# Shaping a minibinder against a DUF5678 protein

The target is a DUF5678 domain-containing protein from Chloroflexota, and the sequence used here may be a single domain of it. Its binding site combines an extended, arginine-rich C-terminal tail with a central strand and the helices around it.

Target sequence: MMNVTIQIPDHLQAEFEQRARERYGDAGPARALQEAIALWLETVAERDGLKAERALNNQVYRRLKGDLEREHQGKYVVIAHGALQGVGDTLEQVAGLATEARHRLVFRVGEAPPRRRERLWQMQRS

Starting binder, 94 residues long: SSWTVWVVYESDGSLSVTVRAEPGSEIDVSLRDDDGILDEQYPDLADFGGDRVTVYFYAPSIDDKRIVVDITYPDGSTDRVVIDLDDLDADDDR

Predicted structure:
Amino acid sequence: MMNVTIQIPDHLQAEFEQRARERYGDAGPARALQEAIALWLETVAERDGLKAERALNNQVYRRLKGDLEREHQGKYVVIAHGALQGVGDTLEQVAGLATEARHRLVFRVGEAPPRRRERLWQMQRS
Amino acid sequence: SSWTVWVVYESDGSLSVTVRAEPGSEIDVSLRDDDGILDEQYPDLADFGGDRVTVYFYAPSIDDKRIVVDITYPDGSTDRVVIDLDDLDADDDR
Repeated sequence: MMNVTIQIPDHLQAEFEQRARERYGDAGPARALQEAIALWLETVAERDGLKAERALNNQVYRRLKGDLEREHQGKYVVIAHGALQGVGDTLEQVAGLATEARHRLVFRVGEAPPRRRERLWQMQRS
Repeated sequence: SSWTVWVVYESDGSLSVTVRAEPGSEIDVSLRDDDGILDEQYPDLADFGGDRVTVYFYAPSIDDKRIVVDITYPDGSTDRVVIDLDDLDADDDR
């Protein structure tokens, strides 16, 4: 175990101590700090898990791209949970696959840049 | 820190979102209503052609819905693009 000393901007420290004492009394700052550290660790773990799942699914897309283009040109595809979930002639046929996943890719094989028609929104910053 | 976002809605309910941004950017595309996120995707630009990507959402109705694109650039800076899908219908009100 080691002690860590950090410097905190005065206004942040004052507000933290005030609110912590209001919530928990004299032990408030110590307790609130432990809660903040736990929350931060939980947030980092969730973010890291999402990043890993994203990388896995994008790697699956890279691996399957050639086969999909040869066999399923123009079809809709769902990749999730590190696997191809399905292929369909319409988006409706596959859109319900793996909706519980933290990350999924839903795309059309061999997709070209968007066409100018139907209902189009375009925004940009340069 | 440049970007371009195209959204196309077709009569079969397909809603495509194309994002162009600096290679290496992280892209988060969500379809939302007033209650929150209905669907969300995190494509990798490098895997889809380098500087752009297109993802699809199935949306039988786009009423009261929006697309939110969060872009994180390689230097860590961010942008958020919000496209209110009611604006296409509002354009017809003119």

Every structure and binding change below is computed by a model, not measured. Mutations are always in the binder, and each mutant is made from and compared with the parent sequence, meaning the best design so far.

## Strands that pair with the target

Binder Tyr9 pairs its backbone with target Arg119 and rests against Trp121. Binder Tyr56 pairs with target Val106 and nestles among Tyr76, Leu91, Phe107 and Arg108. Which direction does predicted binding move with Tyr9Asp + Tyr56Val?

Sharply downward. The model cannot place this mutant reliably on the target. Removing aromatic rings from both paired strands probably costs too much buried surface, though the share due to each is unknown.

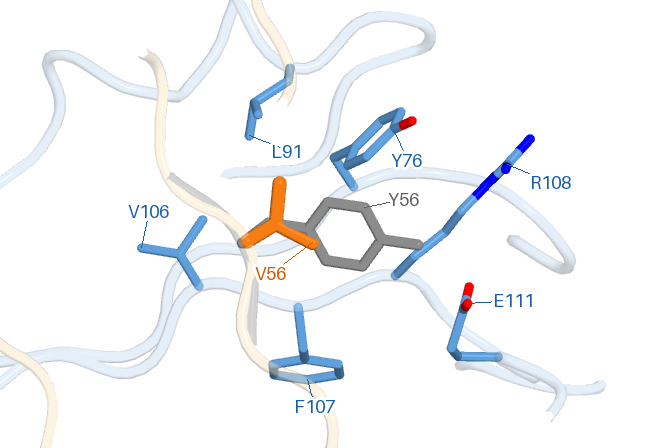
Tyr56Val is laid onto the parent's pose near target Tyr76, Leu91 and Phe107, with the old side chain gray, the new one orange and target residues blue. Here and below, any dashes link polar atoms that lie close in one sampled model; the description keeps to bonds found in a majority of the models.

Binder Val5 hydrogen-bonds to target Met123, backbone to backbone, while binder Phe57 and Asp84 only graze target Leu91 and Trp121, respectively. How does Val5Ile + Phe57Gln + Asp84Leu change modelled affinity?

It lowers it greatly, and no trustworthy complex emerges. The old contacts explain little, although Phe57 might be supporting the binder's own fold.

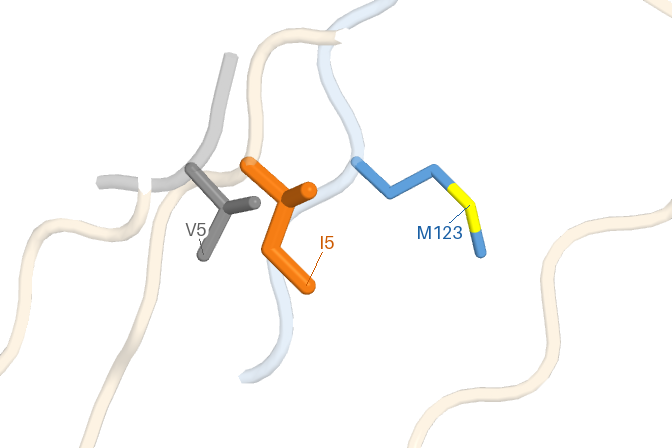
Val5Ile is shown beside target Met123.

Binder Tyr9 lies against target Arg119 and Trp121, and binder Phe48 reaches from a loop to target Tyr61, Leu105 and Phe107. Does Tyr9His + Phe48Met weaken or strengthen predicted binding?

It weakens it severely, leaving the bound arrangement uncertain. The smaller histidine or the flexible methionine may be a poor substitute for a broad ring beside the target's aromatic residues.

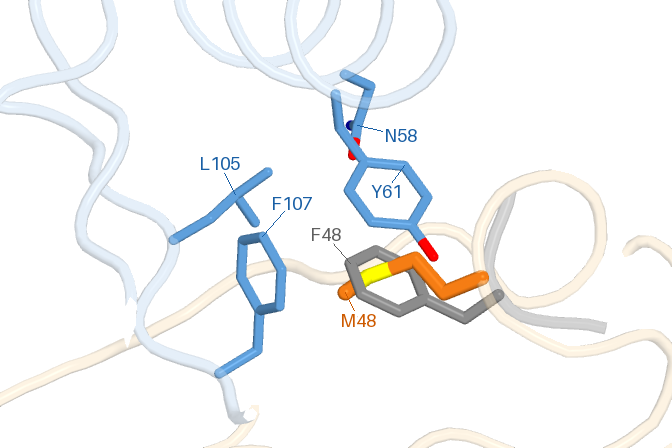
Phe48Met is shown with target Asn58, Tyr61, Leu105 and Phe107.

Binder Val7 pairs with and leans on target Trp121, and binder Leu88 touches that tryptophan and Arg119. Binder Tyr58 covers target Leu91, Glu92 and Ala95, hydrogen-bonding to the glutamate. Does Val7Trp + Tyr58Glu + Leu88Glu sacrifice computed binding strength?

Yes, a great deal, and the model finds no convincing placement. Plausible causes include crowding at position 7, repulsion from target Glu92 and the loss of nonpolar cover over target Trp121.

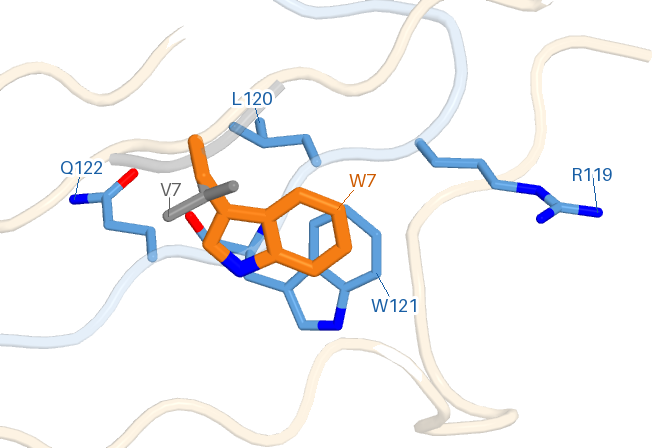
Val7Trp is laid onto the parent's pose beside target Arg119, Leu120, Trp121 and Gln122.

## The central strand and the neighbouring helix

Binder Gln41 touches target Val106 and hydrogen-bonds to its backbone, while binder Thr54 just brushes target Phe107. Is the Gln41Asp + Thr54Val mutant predicted to bind worse than the parent sequence?

Yes, far worse, with no dependable structure to inspect. Aspartate is shorter than glutamine and lacks its amide hydrogen-bond donor, so it may fail to engage the target's backbone.

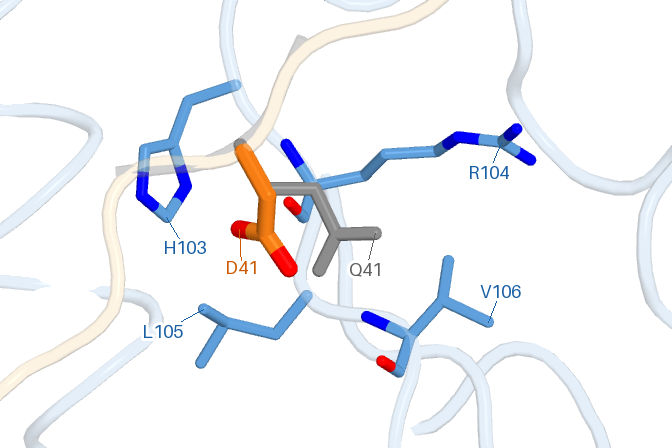
Gln41Asp is laid onto the parent's pose beside target His103, Arg104, Leu105 and Val106.

Binder Phe48 sits on target Tyr61, Leu105 and Phe107, and Asp89, in the binder's terminal loop, forms a salt bridge with target Arg119. Which direction does predicted binding move with Phe48Trp + Asp89Glu?

Strongly upward, and this mutant becomes the parent sequence. Trp48 keeps the old partners and adds a hydrogen bond to target Asn58, which also bonds to the backbones of binder Tyr42 and Asp44. Glu89 trades the salt bridge for backbone pairing with target Leu120. Better hydrogen bonding at either site could account for the gain.

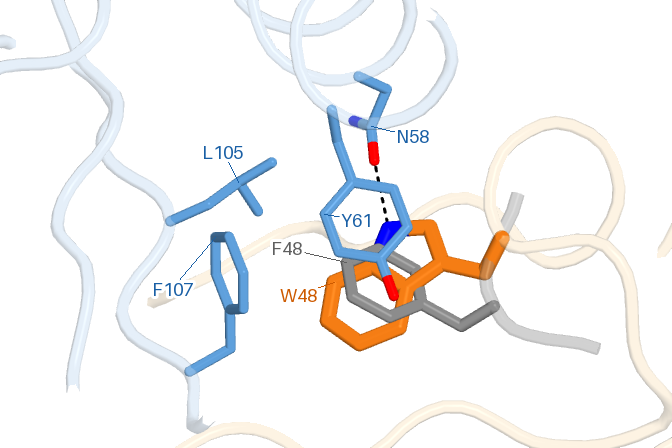
Phe48Trp is shown among target Asn58, Tyr61, Leu105 and Phe107.

Binder Gln41 now lies along target Leu105 and Val106, still bonded to the latter's backbone, and binder Ile62 scarcely reaches target Arg119. How does Gln41Val + Ile62Leu change expected affinity?

It lowers it steeply. Leu62 remains peripheral, but Val41 retains only a glancing contact with target Arg104, and the hydrogen bonds from binder Tyr42, Asp44 and Trp48 to target Asn58 vanish. This suggests that glutamine's long polar side chain helps seat the following loop.

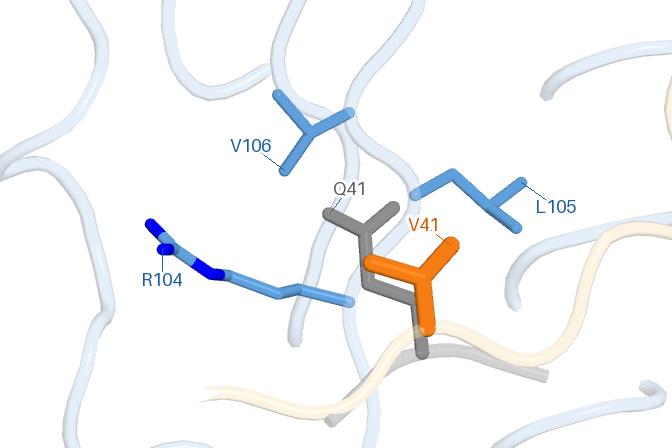
Gln41Val is shown beside target Arg104, Leu105 and Val106.

Binder Ser14 skims target Tyr76 and Leu91, and binder Pro43 is in equally faint contact with target Asn58 and Leu105. Does Ser14Thr + Pro43Val weaken or strengthen modelled binding?

Neither; it stays about steady, and the parent sequence is kept. Thr14 settles against target Leu91, while Val43 remains marginal. Binder Asp28 gains a salt bridge to target Arg54 as binder Glu10 loses its bridge to target Arg115, so small effects may cancel.

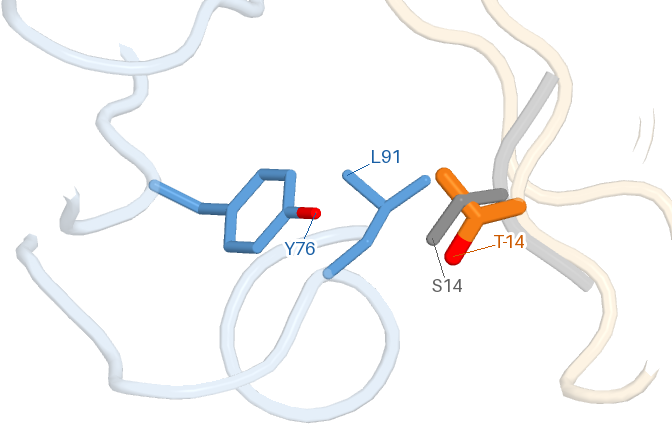
Ser14Thr is shown near target Tyr76 and Leu91.

Binder Pro43 lies at the rim of the interface, whereas binder Trp48 bonds to target Asn58 and covers Tyr61, Leu105 and Phe107. Does Pro43Val + Trp48Phe sacrifice predicted binding strength?

No, it is roughly preserved, though the mutant is not carried forward. Phe48 holds on to target Tyr61 and Leu105 without the hydrogen bond. Tryptophan thus seems dispensable here, at least alongside Val43, which hints that Glu89 mattered in the earlier gain.

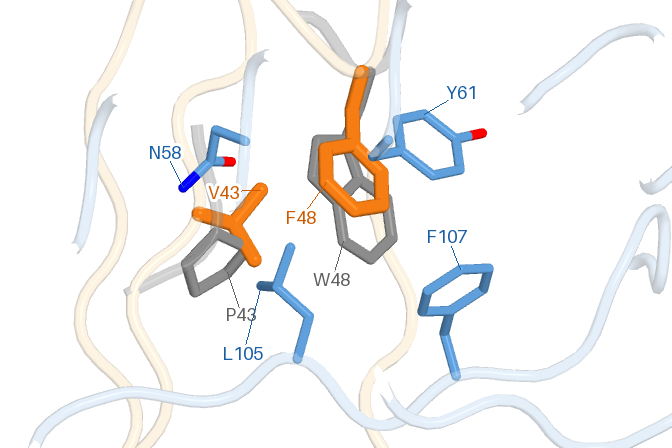
Pro43Val + Trp48Phe is shown with target Asn58, Tyr61, Leu105 and Phe107.

## The target's tail and its aromatic patches

While binder Trp48 occupies the patch beside target Asn58, binder Leu88 rests on Arg119, Leu120 and Trp121 of the target's tail. Is the Trp48Phe + Leu88Asp mutant expected to bind worse than the parent sequence?

Yes, worse. Phe48 again meets target Tyr61 and Leu105, but Asp88 manages only a light touch on target Arg119. Since phenylalanine is tolerated in the previous mutant, the likelier cause is losing leucine's hydrophobic contact. A nearby arginine does not guarantee that an acid will help.

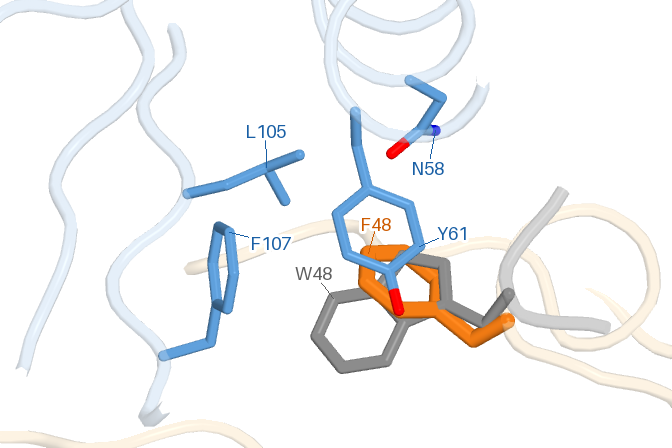
Trp48Phe is shown against target Asn58, Tyr61, Leu105 and Phe107.

Binder Ser2 contacts target Ser126, and binder Val8 grazes target Arg119 and Leu120. Binder Asp44 touches target Asn58 and bonds to it through its own backbone. Which direction does computed binding move with Ser2Thr + Val8Ala + Asp44Gln?

Far downward. The binder shifts, bringing Thr2 to target Arg125 and Ala8 near target Pro114, Arg117 and Glu118, while Gln44 touches Asn58 without the bond. Binder Trp3 now pairs with target Met123 instead of Arg125. The first strand appears to slip out of register, though which mutation triggers this is unclear.

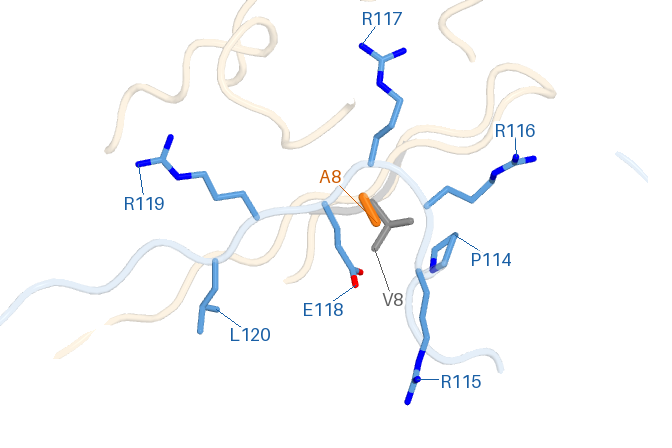
Val8Ala is shown along the target stretch from Pro114 to Leu120.

Binder Tyr56 pairs with target Val106 amid Tyr76, Leu91, Phe107 and Arg108, and binder Asp93 forms a salt bridge with target Arg116. How does Tyr56Pro + Asp93Gln change predicted affinity?

It lowers it drastically, and the complex cannot be modelled with confidence. Proline lacks both the aromatic ring and the backbone NH used in strand pairing, making it the natural suspect, although the lost charge may contribute.

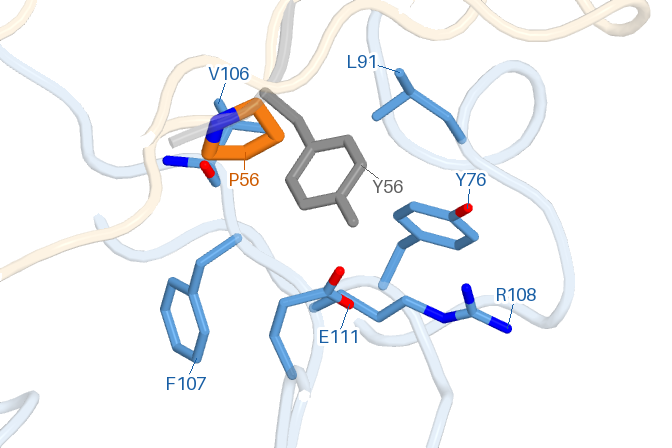
Tyr56Pro is laid onto the parent's pose among target Tyr76, Leu91, Val106, Phe107 and Arg108.

Binder Trp48 bonds to target Asn58, binder Val55 hardly meets target Val106, and binder Glu89 pairs with target Leu120. Does Trp48Phe + Val55Leu + Glu89Asp sacrifice modelled binding strength?

Yes, heavily. Phe48 touches target Tyr61 and Phe107, and Leu55 stays marginal. Asp89 has no lasting partner, and binder Asp91 loses its pairing with target Glu118. Glutamate may help hold the terminal loop along the target's tail, but an effect of Leu55 cannot be excluded.

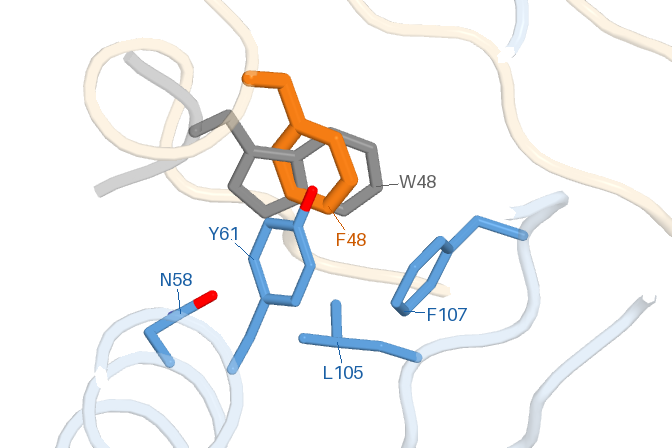
Trp48Phe is shown beside target Asn58, Tyr61, Leu105 and Phe107.

## Arginine-rich edges and the adjoining strands

Binder Glu10 forms a salt bridge with target Arg115, and binder Asp47 does so with target Arg62 while touching Asn58. Binder Ile83 leans on target Trp121. Does Glu10Tyr + Asp47Tyr + Ile83Ala sacrifice predicted binding strength?

No, it improves, and this mutant becomes the parent sequence. Tyr10 lies along target Arg115, Arg116 and Arg117, Tyr47 spreads over target Asn58, Gln59 and Arg62, and Ala83 still reaches Trp121. Binder Tyr9, Ser14 and Asp91 gain polar links to target Glu118, Arg115 and Arg117, respectively.

Arginine offers a long, flat-tipped surface as well as a charge, so rings may gain more here than water-exposed salt bridges do. No single mutation can be credited, however.

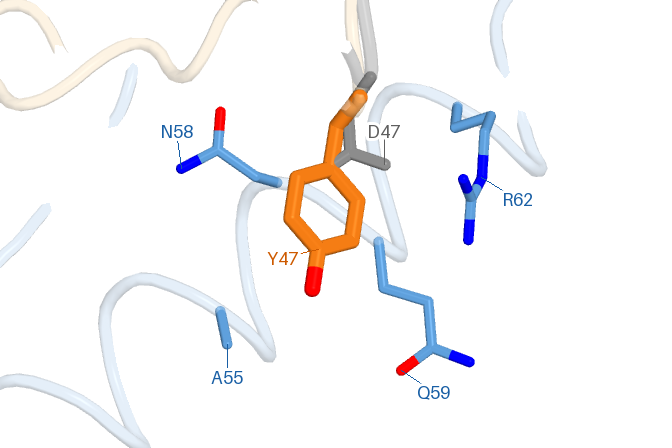
Asp47Tyr is shown with target Ala55, Asn58, Gln59 and Arg62.

Binder Thr4 touches target Gln124, and binder Tyr10 covers target Arg115 through Arg117. Is the Thr4Asp + Tyr10Phe mutant predicted to bind worse than the parent sequence?

No, they are comparable, and the parent stays. Asp4 keeps the contact and adds a hydrogen bond to target Gln122. Phe10 covers the same arginines, suggesting that the ring matters more than its hydroxyl.

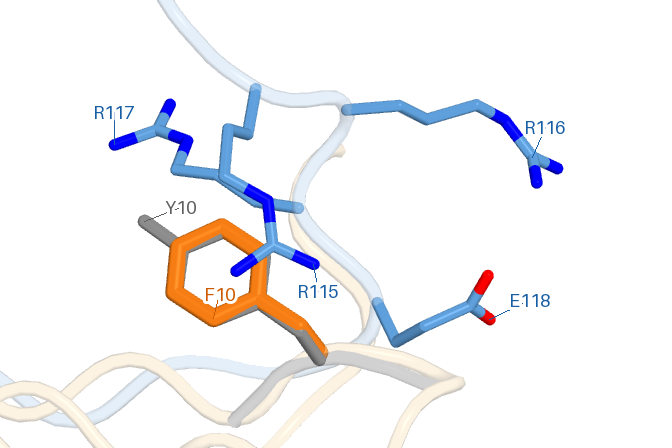
Tyr10Phe is shown beside target Arg115, Arg116, Arg117 and Glu118.

Binder Asp44 bonds through its backbone to target Asn58, binder Thr54 skims target Phe107, and binder Tyr56 lies among target Tyr76, Leu91, Phe107 and Arg108. Which direction does expected binding move with Asp44Leu + Thr54Ile + Tyr56Leu?

Steeply downward, with no reliable bound structure. Leucine may be unable to reproduce tyrosine's broad face, so hydrophobicity alone may not suffice at position 56. The accompanying mutations could also be responsible.

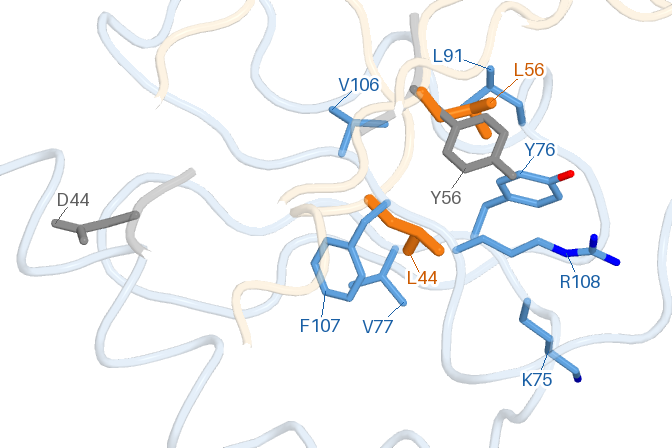
Asp44Leu + Tyr56Leu is laid onto the parent's pose with target Tyr76, Leu91, Val106, Phe107 and Arg108.

Binder Trp3 spans target Met123, Gln124 and Arg125, pairing with the arginine's backbone, while binder Ile62 only brushes target Arg119. How does Trp3Ile + Ile62Asp change computed affinity?

It lowers it greatly, and the binder's position becomes uncertain. Isoleucine may cover too little of the tail's end, or a charge at position 62 may disturb the binder itself.

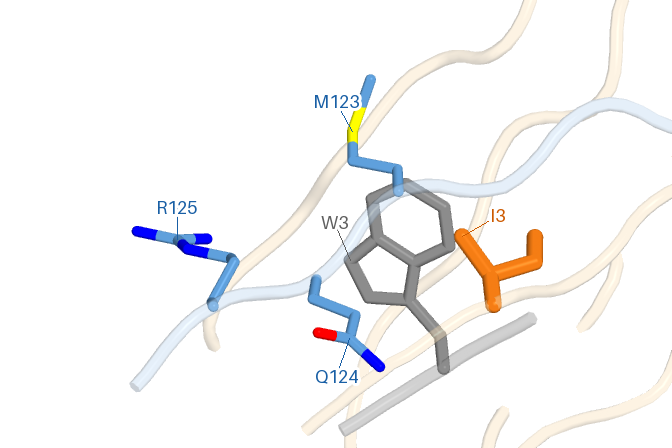
Trp3Ile is shown with target Met123, Gln124 and Arg125.

Binder Asp91 touches target Arg117 and Leu120, forms a salt bridge with that arginine and pairs with target Glu118. Binder Thr18 and Arg94 have no persistent target partners. Does Thr18Ser + Asp91Ala + Arg94Gln weaken or strengthen predicted binding?

Neither; it is essentially steady, and the parent sequence is retained. Ser18 and Gln94 stay unengaged, and binder Trp6 loses its hydrogen bond to target Gln122. Ala91 keeps the backbone pairing and still touches Arg117, so the salt bridge appears optional.

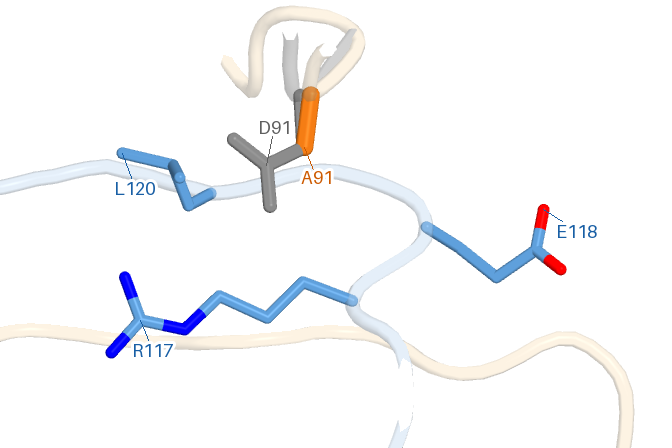
Asp91Ala is shown near target Arg117, Glu118 and Leu120.

## The whole interface

The best design carries Glu10Tyr + Asp47Tyr + Phe48Trp + Ile83Ala + Asp89Glu. Its interface is modelled confidently, and it is predicted to bind far better than the starting binder.

Final sequence: SSWTVWVVYYSDGSLSVTVRAEPGSEIDVSLRDDDGILDEQYPDLAYWGGDRVTVYFYAPSIDDKRIVVDITYPDGSTDRVVADLDDLEADDDR

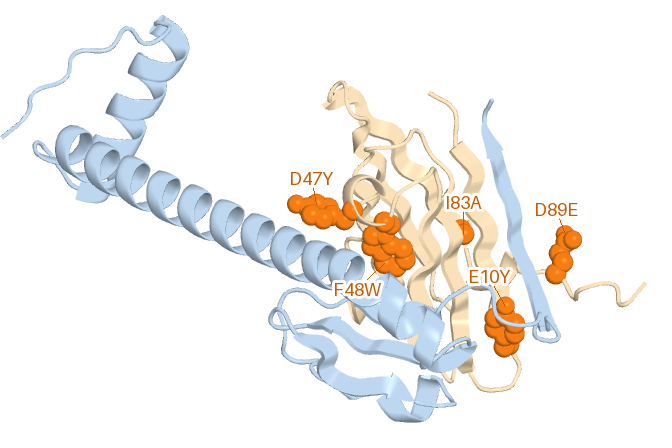
The final complex is shown with the target pale blue, the binder pale orange and the side chains that differ from the start as orange spheres.

The predictions favor a binder that pairs its backbone with both the target's tail and its central strand, then covers the adjoining surfaces. Along the tail, that means keeping the large rings of binder Trp3 and Tyr9, the compact Val5 and Val7, a hydrophobic Leu88 and probably glutamate at 89. Near the central strand, they favor the amide of binder Gln41 and the tyrosines at 56 and 58. An aromatic residue suits binder position 48, with phenylalanine able to replace tryptophan in one setting, and rings at 10 and 47 appear to suit the target's arginines. Because the mutations come in groups, each of these assignments is an inference.

The same predictions argue against proline in a pairing strand, smaller residues in place of the aromatic anchors, acids on nonpolar patches and changes that shift the strand register. Despite this target's many arginines, they favor backbone hydrogen bonds and broad side-chain contact over simply matching charges.